Substitutions in a minibinder designed against a bacterial PPC domain-containing protein

The target, a PPC domain-containing protein, had the sequence: MMNYKRIDDKIYISVDKGEFINQKLLEVSEIESLTSGWISGLGAISDVEIAYYDIDEKIYVKKIYDEDYELLSLTGNVTLLDQKPFIHTHISFSDTRFNAYGGHLFDAKVIAACELLILASPYKLNRKLNCNIGLSLWDL

The starting 63-residue minibinder had the sequence: DDPLTYDELRRLHREYLGEDGTFTEAADHALQRAGFYAVNSDDPAERRSARAAYRALLERLRQ

Folding the sequences together gives this model.
């Protein structure tokens, strides 16, 4: 079930309880044939998998947070990698004691509501691997 | 075959990798794409292939 509306370059998304944020973003990006866009959002999440990029080892070191959290901020973008939409997001979130955590988001499950906005652009923004960093960066 | 739910893929992900681990950006990208097709493709063969690819990636990352 699709729960989003597009008005010009703005895509408003309401992610249902039990759905996963990055999976939904990718689904919408595929349906809308997005080639670039900026993403922001907030909500309530659990089953959070984030990572930190180790620059020396050129790998993500992951961690799972499996309680209930406030999603304080989601910031990211959709671009093209190997000619298909690729979702790259970072989040900050807090627990019941108001401690904050954050990192690169692999995905997280929505427990009540999650509201996202994609600001889409017709620009075909491709990513290209930077071997020195080990990440696929914007190929401007 | 019925499509897998993303919740089922995430449970499998956790079973193989646990709460800690490492992965490359290439693996992150491959898991994102395979997970998408395993859940969302209209083609049952593509769903099966993507599911197998997802599992194979997890097996390599378990090391």
């Amino acid at each position: 079930m699709m729960n989003y509306k597009r008005i010009d370059d703005k895509i408003y998304i309401s992610v249902d309880k039990g759905e996963f944020i990055n999976q939904k973003l990718l689904e919408v990006s595929e349906i809308e044939s997005l080639t670039s866009g900026w993403i922001s959002g907030l909500g309530a999440i659990s089953d959070v998998e984030i990572a930190y990029y180790d620059i020396d080892e050129k790998i993500y070191v992951k961690k799972i947070y499996d309680e209930d959290y406030e999603l304080l901020s989601l910031t990211g973008n959709v671009t093209l990698l190997d000619q298909k939409p690729f979702i790259h997001t970072h989040i900050s979130f807090s627990d019941t004691r108001f401690n904050a955590y954050g990192g690169h988001l692999f995905d997280a499950k929505v427990i009540a509501a999650c509201e996202l906005l994609i600001l889409a652009s017709p620009y075909k923004l491709n990513r290209k691997l930077n071997c020195n960093i080990g990440l696929s960066l914007w190929d401007l | 075959d019925d499509p897998l739910t993303y919740d089922e893929l995430r449970r499998l992900h956790r079973e193989y990798l646990g709460e800690d681990g490492t992965f490359t950006e290439a693996a992150d990208h491959a898991l994102q794409r395979a997970g998408f097709y395993a859940v969302n493709s209209d083609d049952p063969a593509e769903r099966r292939s993507a599911r197998a690819a997802y599992r194979a990636l997890l097996e390599r990352l378990r090391q």

The binder presented two helices joined by a loop. Its first helix lay against target Phe20, Glu49 and Phe106, and its loop paired with the target strand carrying Tyr60 and Lys62. Its second helix reached from target Ser136 across Phe86 to Leu26 and Glu30.

All structures and outcomes here were computed, and none was measured. Each candidate carried substitutions in the baseline, the best binder up to that point, and was discarded unless it took over that role.

1. Applied to the starting binder, D7W, H13D, F23W and R33H were predicted to be highly detrimental to binding. No reliable complex emerged. The substitutions replaced side chains that had formed salt bridges with target Lys109 and Glu30, hydrogen-bonded to Glu49 and rested on Tyr60, so no single cause could be assigned.

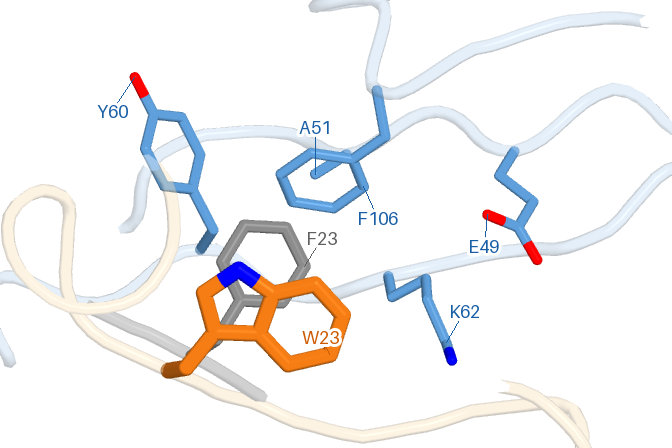
F23W is shown near target Tyr60, Lys62 and Phe106, with the old side chain gray, the new one orange and target residues blue. Each close-up shows one of several predicted models, with close polar atoms joined by dashes; some don't hold up in repeat predictions, and the text doesn't count them.

2. For H13E and G21A, the prediction was essentially unchanged binding. In the first helix, binder Glu13 gave up histidine's contacts with target Glu49 and Phe106. It gained a salt bridge to Lys62 but sat near the like charge of Glu49, effects that may have cancelled. Binder Ala21 kept the loop's backbone hydrogen bond to target Lys62.

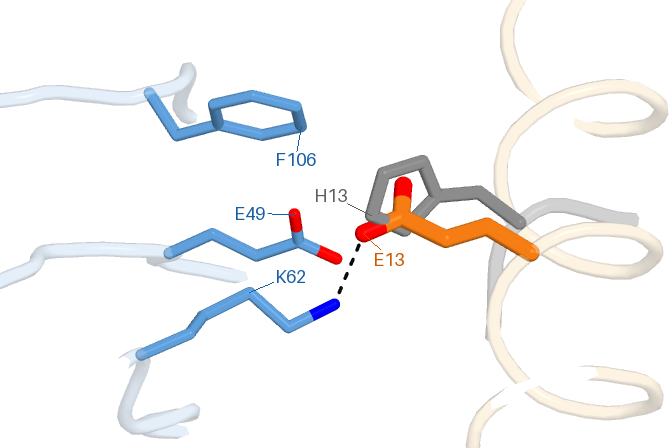
H13E is shown with target Glu49, Lys62 and Phe106.

3. The modeled complex suggested that E19D, L31Y and R33Q greatly loosened binding. Binder Asp19 and Tyr31 still rested on target Ile64 and Phe106, respectively. The clearest change was in the second helix, where Gln33 only grazed the target, losing arginine's salt bridge to Glu30 and hydrogen bond to the Pro85 backbone. That loss plausibly contributed.

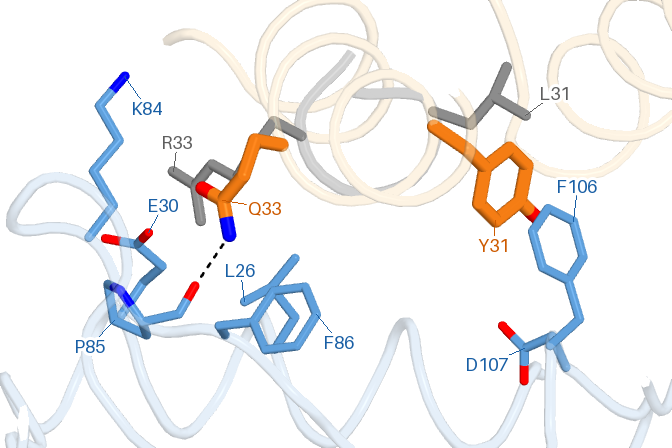
R33Q and L31Y are shown with target Glu30, Lys84, Pro85 and Phe106.

4. The candidate with E19L, T22S, F23E and R33D was predicted to bind far worse than the baseline and could not be placed with confidence. It reduced or charged the loop side chains that had lain on target Ile59, Val61 and Tyr60. Binder Asp33 would also have brought a like charge toward target Glu30.

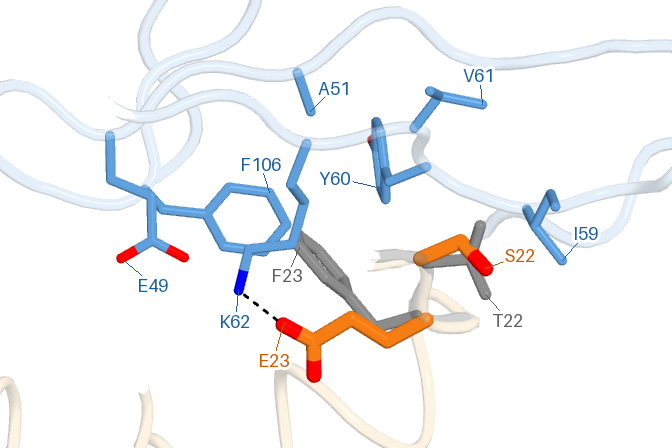
F23E and T22S are shown with target Ile59, Tyr60, Val61 and Lys62.

5. Relative to the baseline, T24D and F36Y made the predicted interaction stronger, and both were carried forward. Binder Tyr36, in the second helix, lay on target Leu26, Glu27 and Glu30 as phenylalanine had, while loop residue Asp24 only brushed target Lys58 and Tyr60. A hydroxyl may suit the partly polar patch, and an acid the nearby lysine, but the contacts did not explain the gain.

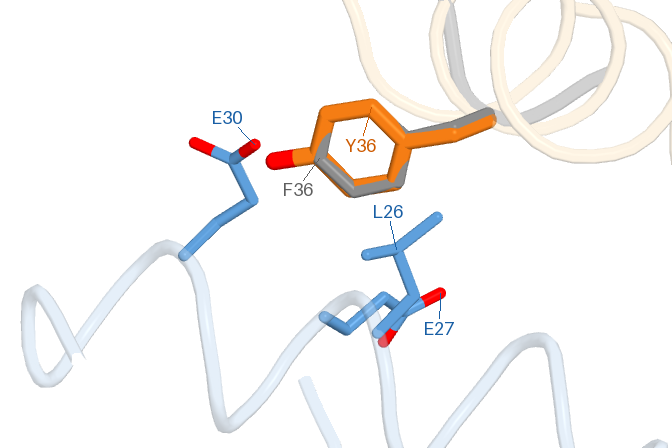
F36Y is shown with target Leu26, Glu27 and Glu30.

6. Y6L and F23I rendered the binder much less potent in the prediction. Binder Leu6 still touched target Phe20 and Gln23 but no longer reached Asp107. Binder Ile23 kept its backbone bond to target Tyr60, while its side chain moved from Tyr60 and Lys62 to Phe106. Binder His13 and Leu31 lost contact with Phe106, and Arg14 with target Asp66, suggesting a wider disturbance.

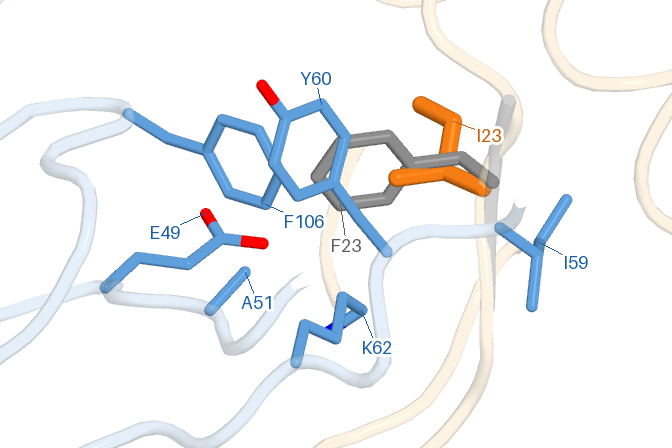
F23I is shown with target Tyr60, Lys62 and Phe106.

7. Together, G18P, G21A and R33Y were predicted to be severely detrimental, and no dependable pose was found. Both binder glycines had made backbone hydrogen bonds to target Lys62, and Arg33 had paired with target Glu30. Because G21A had been tolerated in candidate 2, suspicion fell on the other substitutions. Proline, which restricts the backbone and lacks an amide hydrogen, could have distorted the loop.

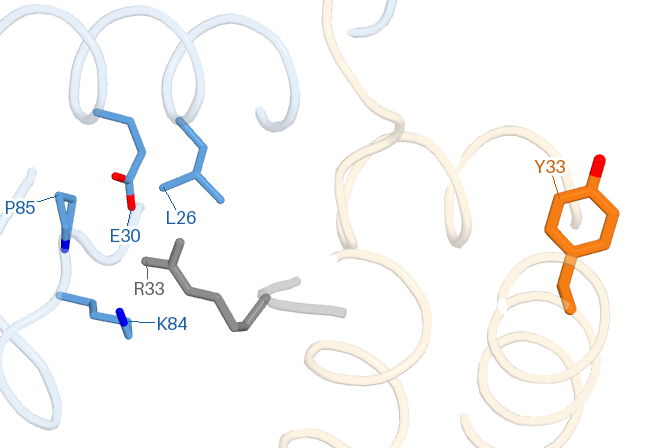
R33Y, laid onto the baseline's pose, is shown with target Leu26, Glu30, Lys84 and Pro85.

8. For R14A, G18D and Y36F, the prediction was sharply reduced binding, with no trustworthy complex. Alanine could not replace the salt bridges from binder Arg14 to target Asp47 and Asp66, and Asp18 added an acid to a loop near that acidic region. Y36F merely restored the starting residue, so it seemed unlikely to account for the whole loss.

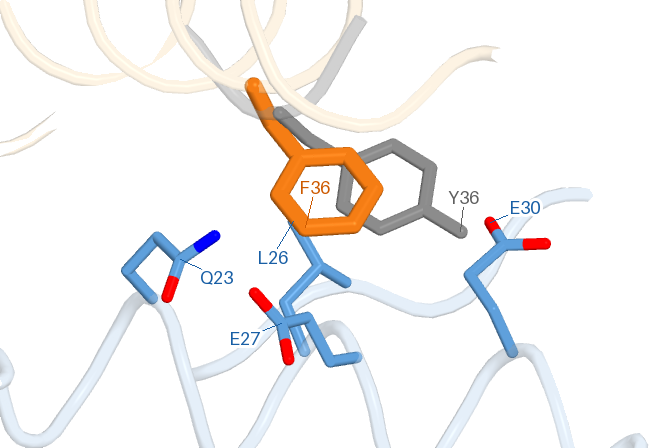
Y36F, laid onto the baseline's pose, is shown with target Leu26, Glu27 and Glu30.

9. Modeling suggested that E19R, D24Q and N40D greatly loosened binding, and the binder's position became uncertain. Binder Glu19 had lain on target Ile64, Asp24 near Lys58, and Asn40 on Glu27. Each substitution altered charge, and Asp40 might have been repelled by target Glu27, but their effects could not be separated.

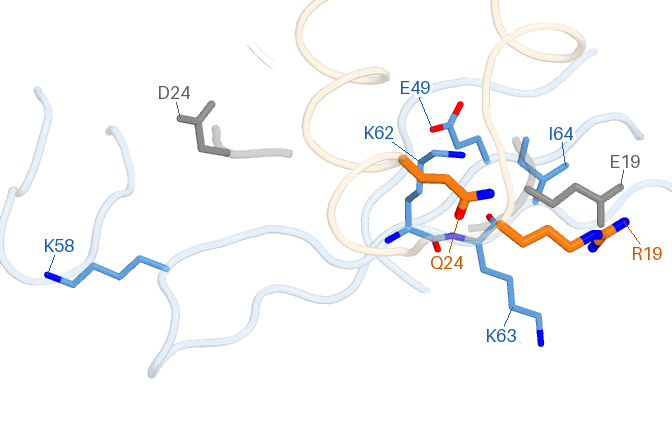
E19R and D24Q, laid onto the baseline's pose, are shown with target Lys58, Lys62 and Ile64.

10. The candidate with H13E, G21A, F23M and R33Y was predicted to bind better and became the baseline. Binder Tyr33 hydrogen-bonded to target Glu30 and the Pro85 backbone while lying on Leu26 and Lys84, combining arginine's reach with an uncharged ring. Binder Met23 kept the backbone bond to target Tyr60 and rested on Phe106. Binder Glu13 again paired with target Lys62, and Arg14 gained a salt bridge to Glu49.

Since H13E and G21A had been neutral together, F23M, R33Y or the combination probably supplied the gain. The result also made G18P the likelier culprit in candidate 7.

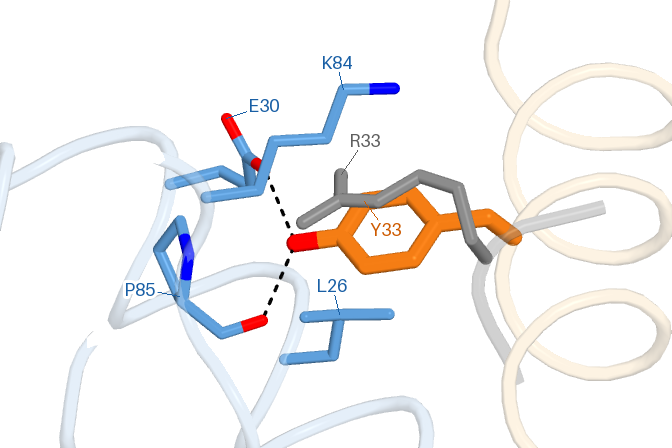
R33Y is shown with target Leu26, Glu30, Lys84 and Pro85.

11. Relative to the baseline, Y6E and D7F made the predicted interaction much weaker, leaving no convincing pose. In the first helix, Tyr6 had covered target Phe20 and hydrogen-bonded to Gln23, while Asp7 had paired with target Lys109. Reversing the order of ring and acid presumably suited neither patch.

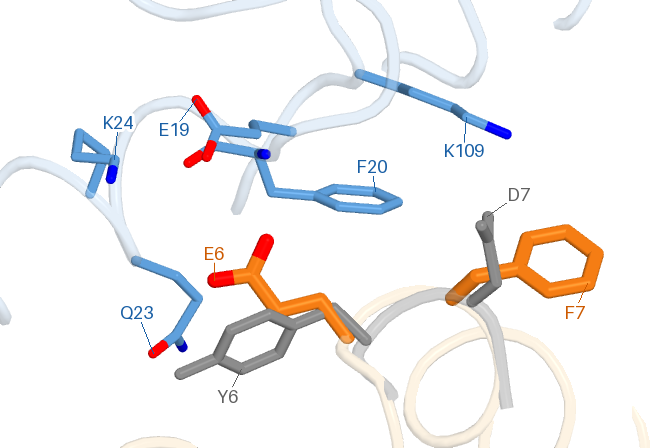
Y6E and D7F, laid onto the baseline's pose, are shown with target Phe20, Gln23 and Lys109.

12. R14L, G18R, A21L and D24N rendered the binder far less potent in the model. Binder Leu14 still touched target Ile64 but lost the salt bridges to Asp47, Glu49 and Asp66, the most evident cost. In the loop, Leu21 added packing against target Lys62, Arg18 found no lasting partner, and Asn24 remained peripheral.

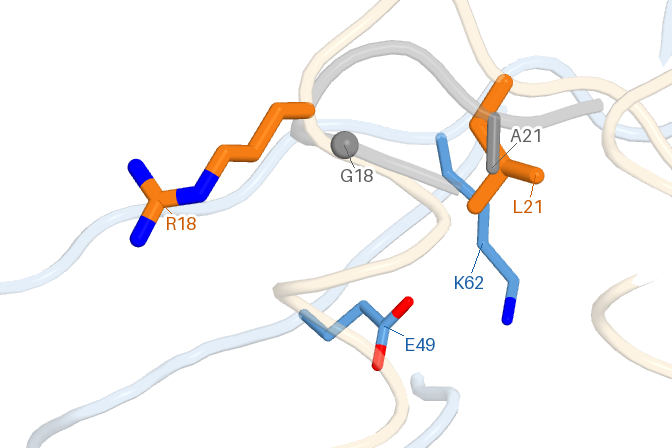
A21L and G18R are shown with target Glu49 and Lys62.

13. Applied to the baseline, E13W and A21Y were predicted to be highly detrimental. Both new rings packed against target Glu49 and hydrogen-bonded to it. However, the salt bridge from binder position 13 to target Lys62 vanished, and binder Arg10 and Arg14 each lost an interaction with Glu49. The rings may have crowded out better partners for this acid.

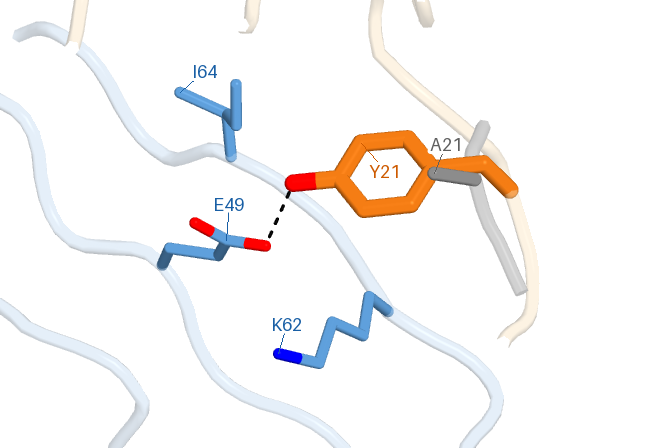
A21Y is shown with target Glu49, Lys62 and Ile64.

14. For G18L, E25I and Q32L, the prediction was reduced binding. Binder Leu18 made a backbone bond to target Lys62, and Leu32 packed more broadly around target Gln23, Leu26 and Ile87. Binder Ile25, however, could not reproduce glutamate's hydrogen bonds to the side chain and backbone of target Ser136. The added packing apparently did not compensate.

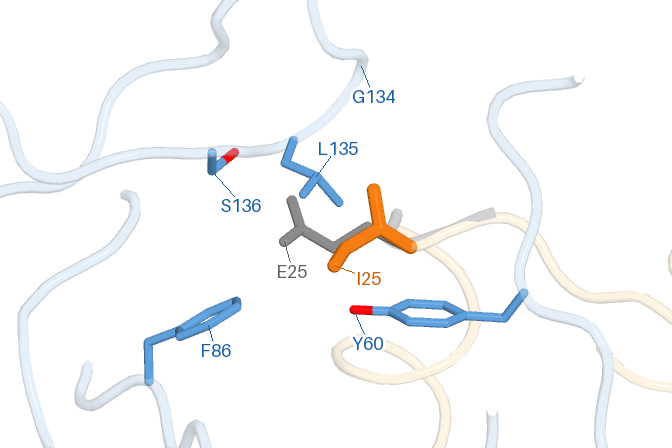
E25I is shown with target Tyr60, Phe86, Leu135 and Ser136.

15. Modeling suggested that Y6W, E19Q, M23L and D24L greatly loosened binding, and no secure arrangement was obtained. Tryptophan removed the binder Tyr6 hydroxyl, the likely partner of target Gln23, while branched leucine replaced flexible Met23 against target Phe106. The loop also lost its acids near target Ile64 and Lys58. Any of these could have mattered.

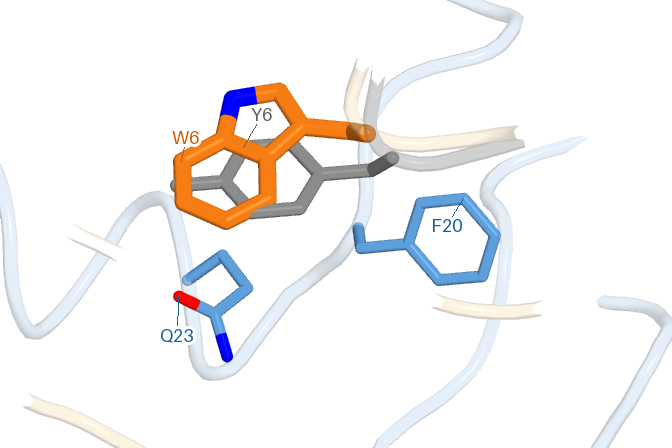
Y6W is shown with target Phe20 and Gln23.

16. The candidate with D20N, H29Y and G35A was predicted to bind better and became the baseline. In the second helix, Tyr29 retained histidine's packing on target Leu81 and Phe86, reached Lys84, and hydrogen-bonded to the backbone of Leu81, Lys84 and Pro85. It was the likeliest contributor, since binder Asn20 had no persistent contact and Ala35 only skimmed target Gln23. Alanine might nevertheless have steadied the helix.

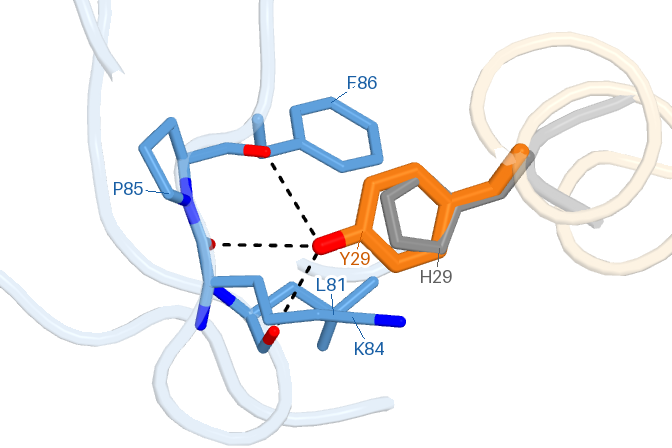
H29Y is shown with target Leu81, Lys84, Pro85 and Phe86.

17. Relative to the baseline, D7A, E13Y, R14K and G18M made the predicted interaction much weaker. Binder Ala7 lost the salt bridge to target Lys109, and Tyr13 exchanged the one to Lys62 for hydrogen bonds with Glu49 and Lys62. Binder Lys14 paired with target Asp47 and Asp66 but left Glu49, while Met18 lost the backbone bond to Lys62. Weaker charge pairing along the first helix was a plausible cause.

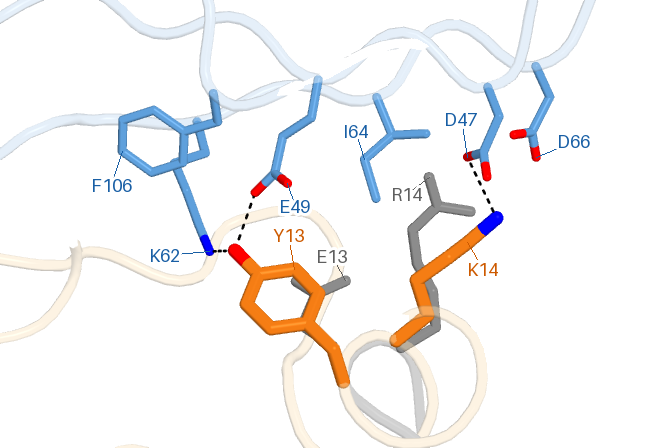
R14K and E13Y are shown with target Asp47, Glu49, Lys62 and Asp66.

18. T22V, D24E and Y29F rendered the binder less potent in the prediction. Binder Val22 still lay on target Ile59 and Val61, and Glu24 remained peripheral. Binder Phe29 kept its packing but, lacking a hydroxyl, lost the hydrogen bonds to the target backbone at Leu81, Lys84 and Pro85. This supported a role for the hydroxyl without isolating it.

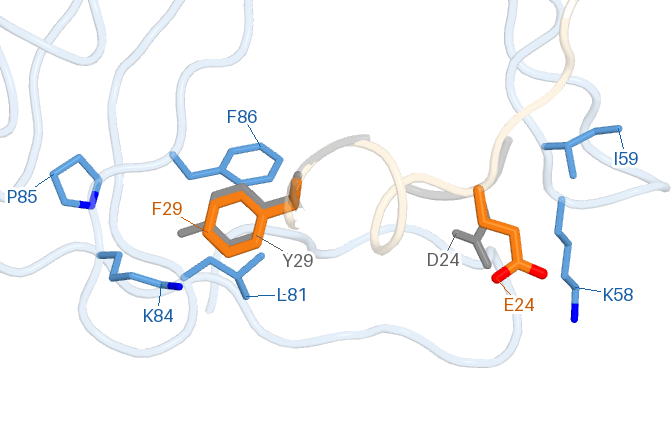
Y29F and D24E are shown with target Lys58, Leu81, Lys84, Pro85 and Phe86.

19. Applied to the baseline, R10L, E13D, A21G and Q32N were predicted to be strongly detrimental. Binder Asp13, Gly21 and Asn32 preserved their predecessors' polar contacts, although Gly21 no longer packed on target Lys62. Binder Leu10 lost arginine's salt bridges to target Asp47 and Glu49 and its packing on Phe20, probably the main cost.

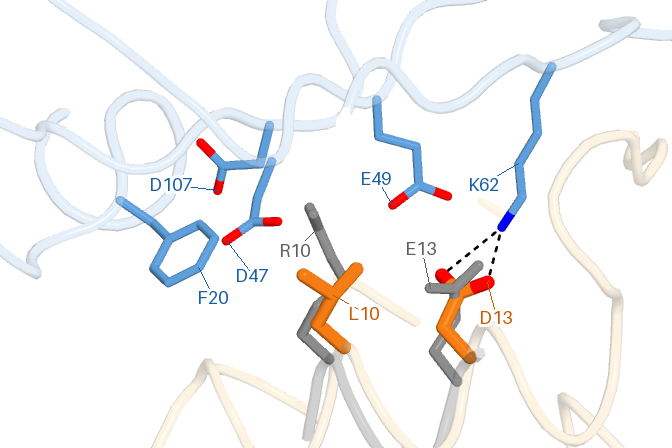
R10L and E13D are shown with target Phe20, Asp47, Glu49 and Lys62.

Candidate 16 was the best design overall, with a confidently modeled interface and far better predicted binding than the starting binder. It carried H13E, D20N, G21A, F23M, T24D, H29Y, R33Y, G35A and F36Y.

Its sequence was: DDPLTYDELRRLEREYLGENATMDEAADYALQYAAYYAVNSDDPAERRSARAAYRALLERLRQ

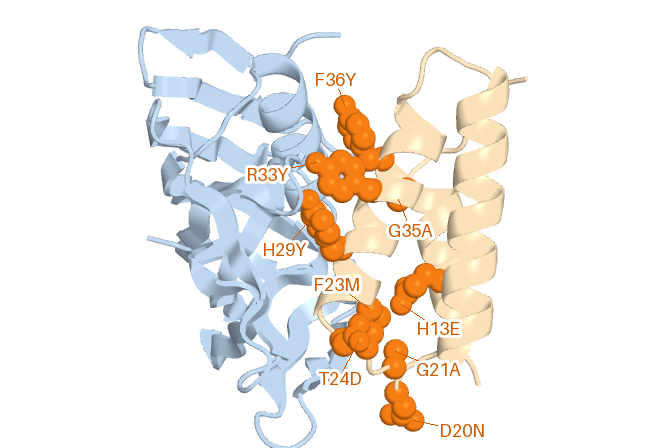
The final complex is shown with the target pale blue, the binder pale orange and the substituted side chains as orange spheres.

Because substitutions came in groups, the preferences at individual positions remained inferences. In the binder's first helix, the predictions favored Tyr6 against target Phe20 and Gln23, Asp7 beside Lys109, and arginines at 10 and 14 facing Asp47 and Glu49. Histidine or glutamate served at binder position 13. In the loop, they favored backbone pairing with target Tyr60 and Lys62, small residues at binder positions 18 and 21, and methionine or phenylalanine at 23.

In the second helix, the predictions favored Glu25 for hydrogen bonding to target Ser136, and tyrosines at 29, 33 and 36. These rings covered the surface from target Leu81 and Phe86 to Leu26, with Tyr29 and Tyr33 also bonding to the target backbone. The changes to avoid were removing the first helix's arginines, crowding target Glu49 with large rings, putting proline at binder position 18, and trading the hydrogen bonds of Glu25 or Tyr29 for packing alone.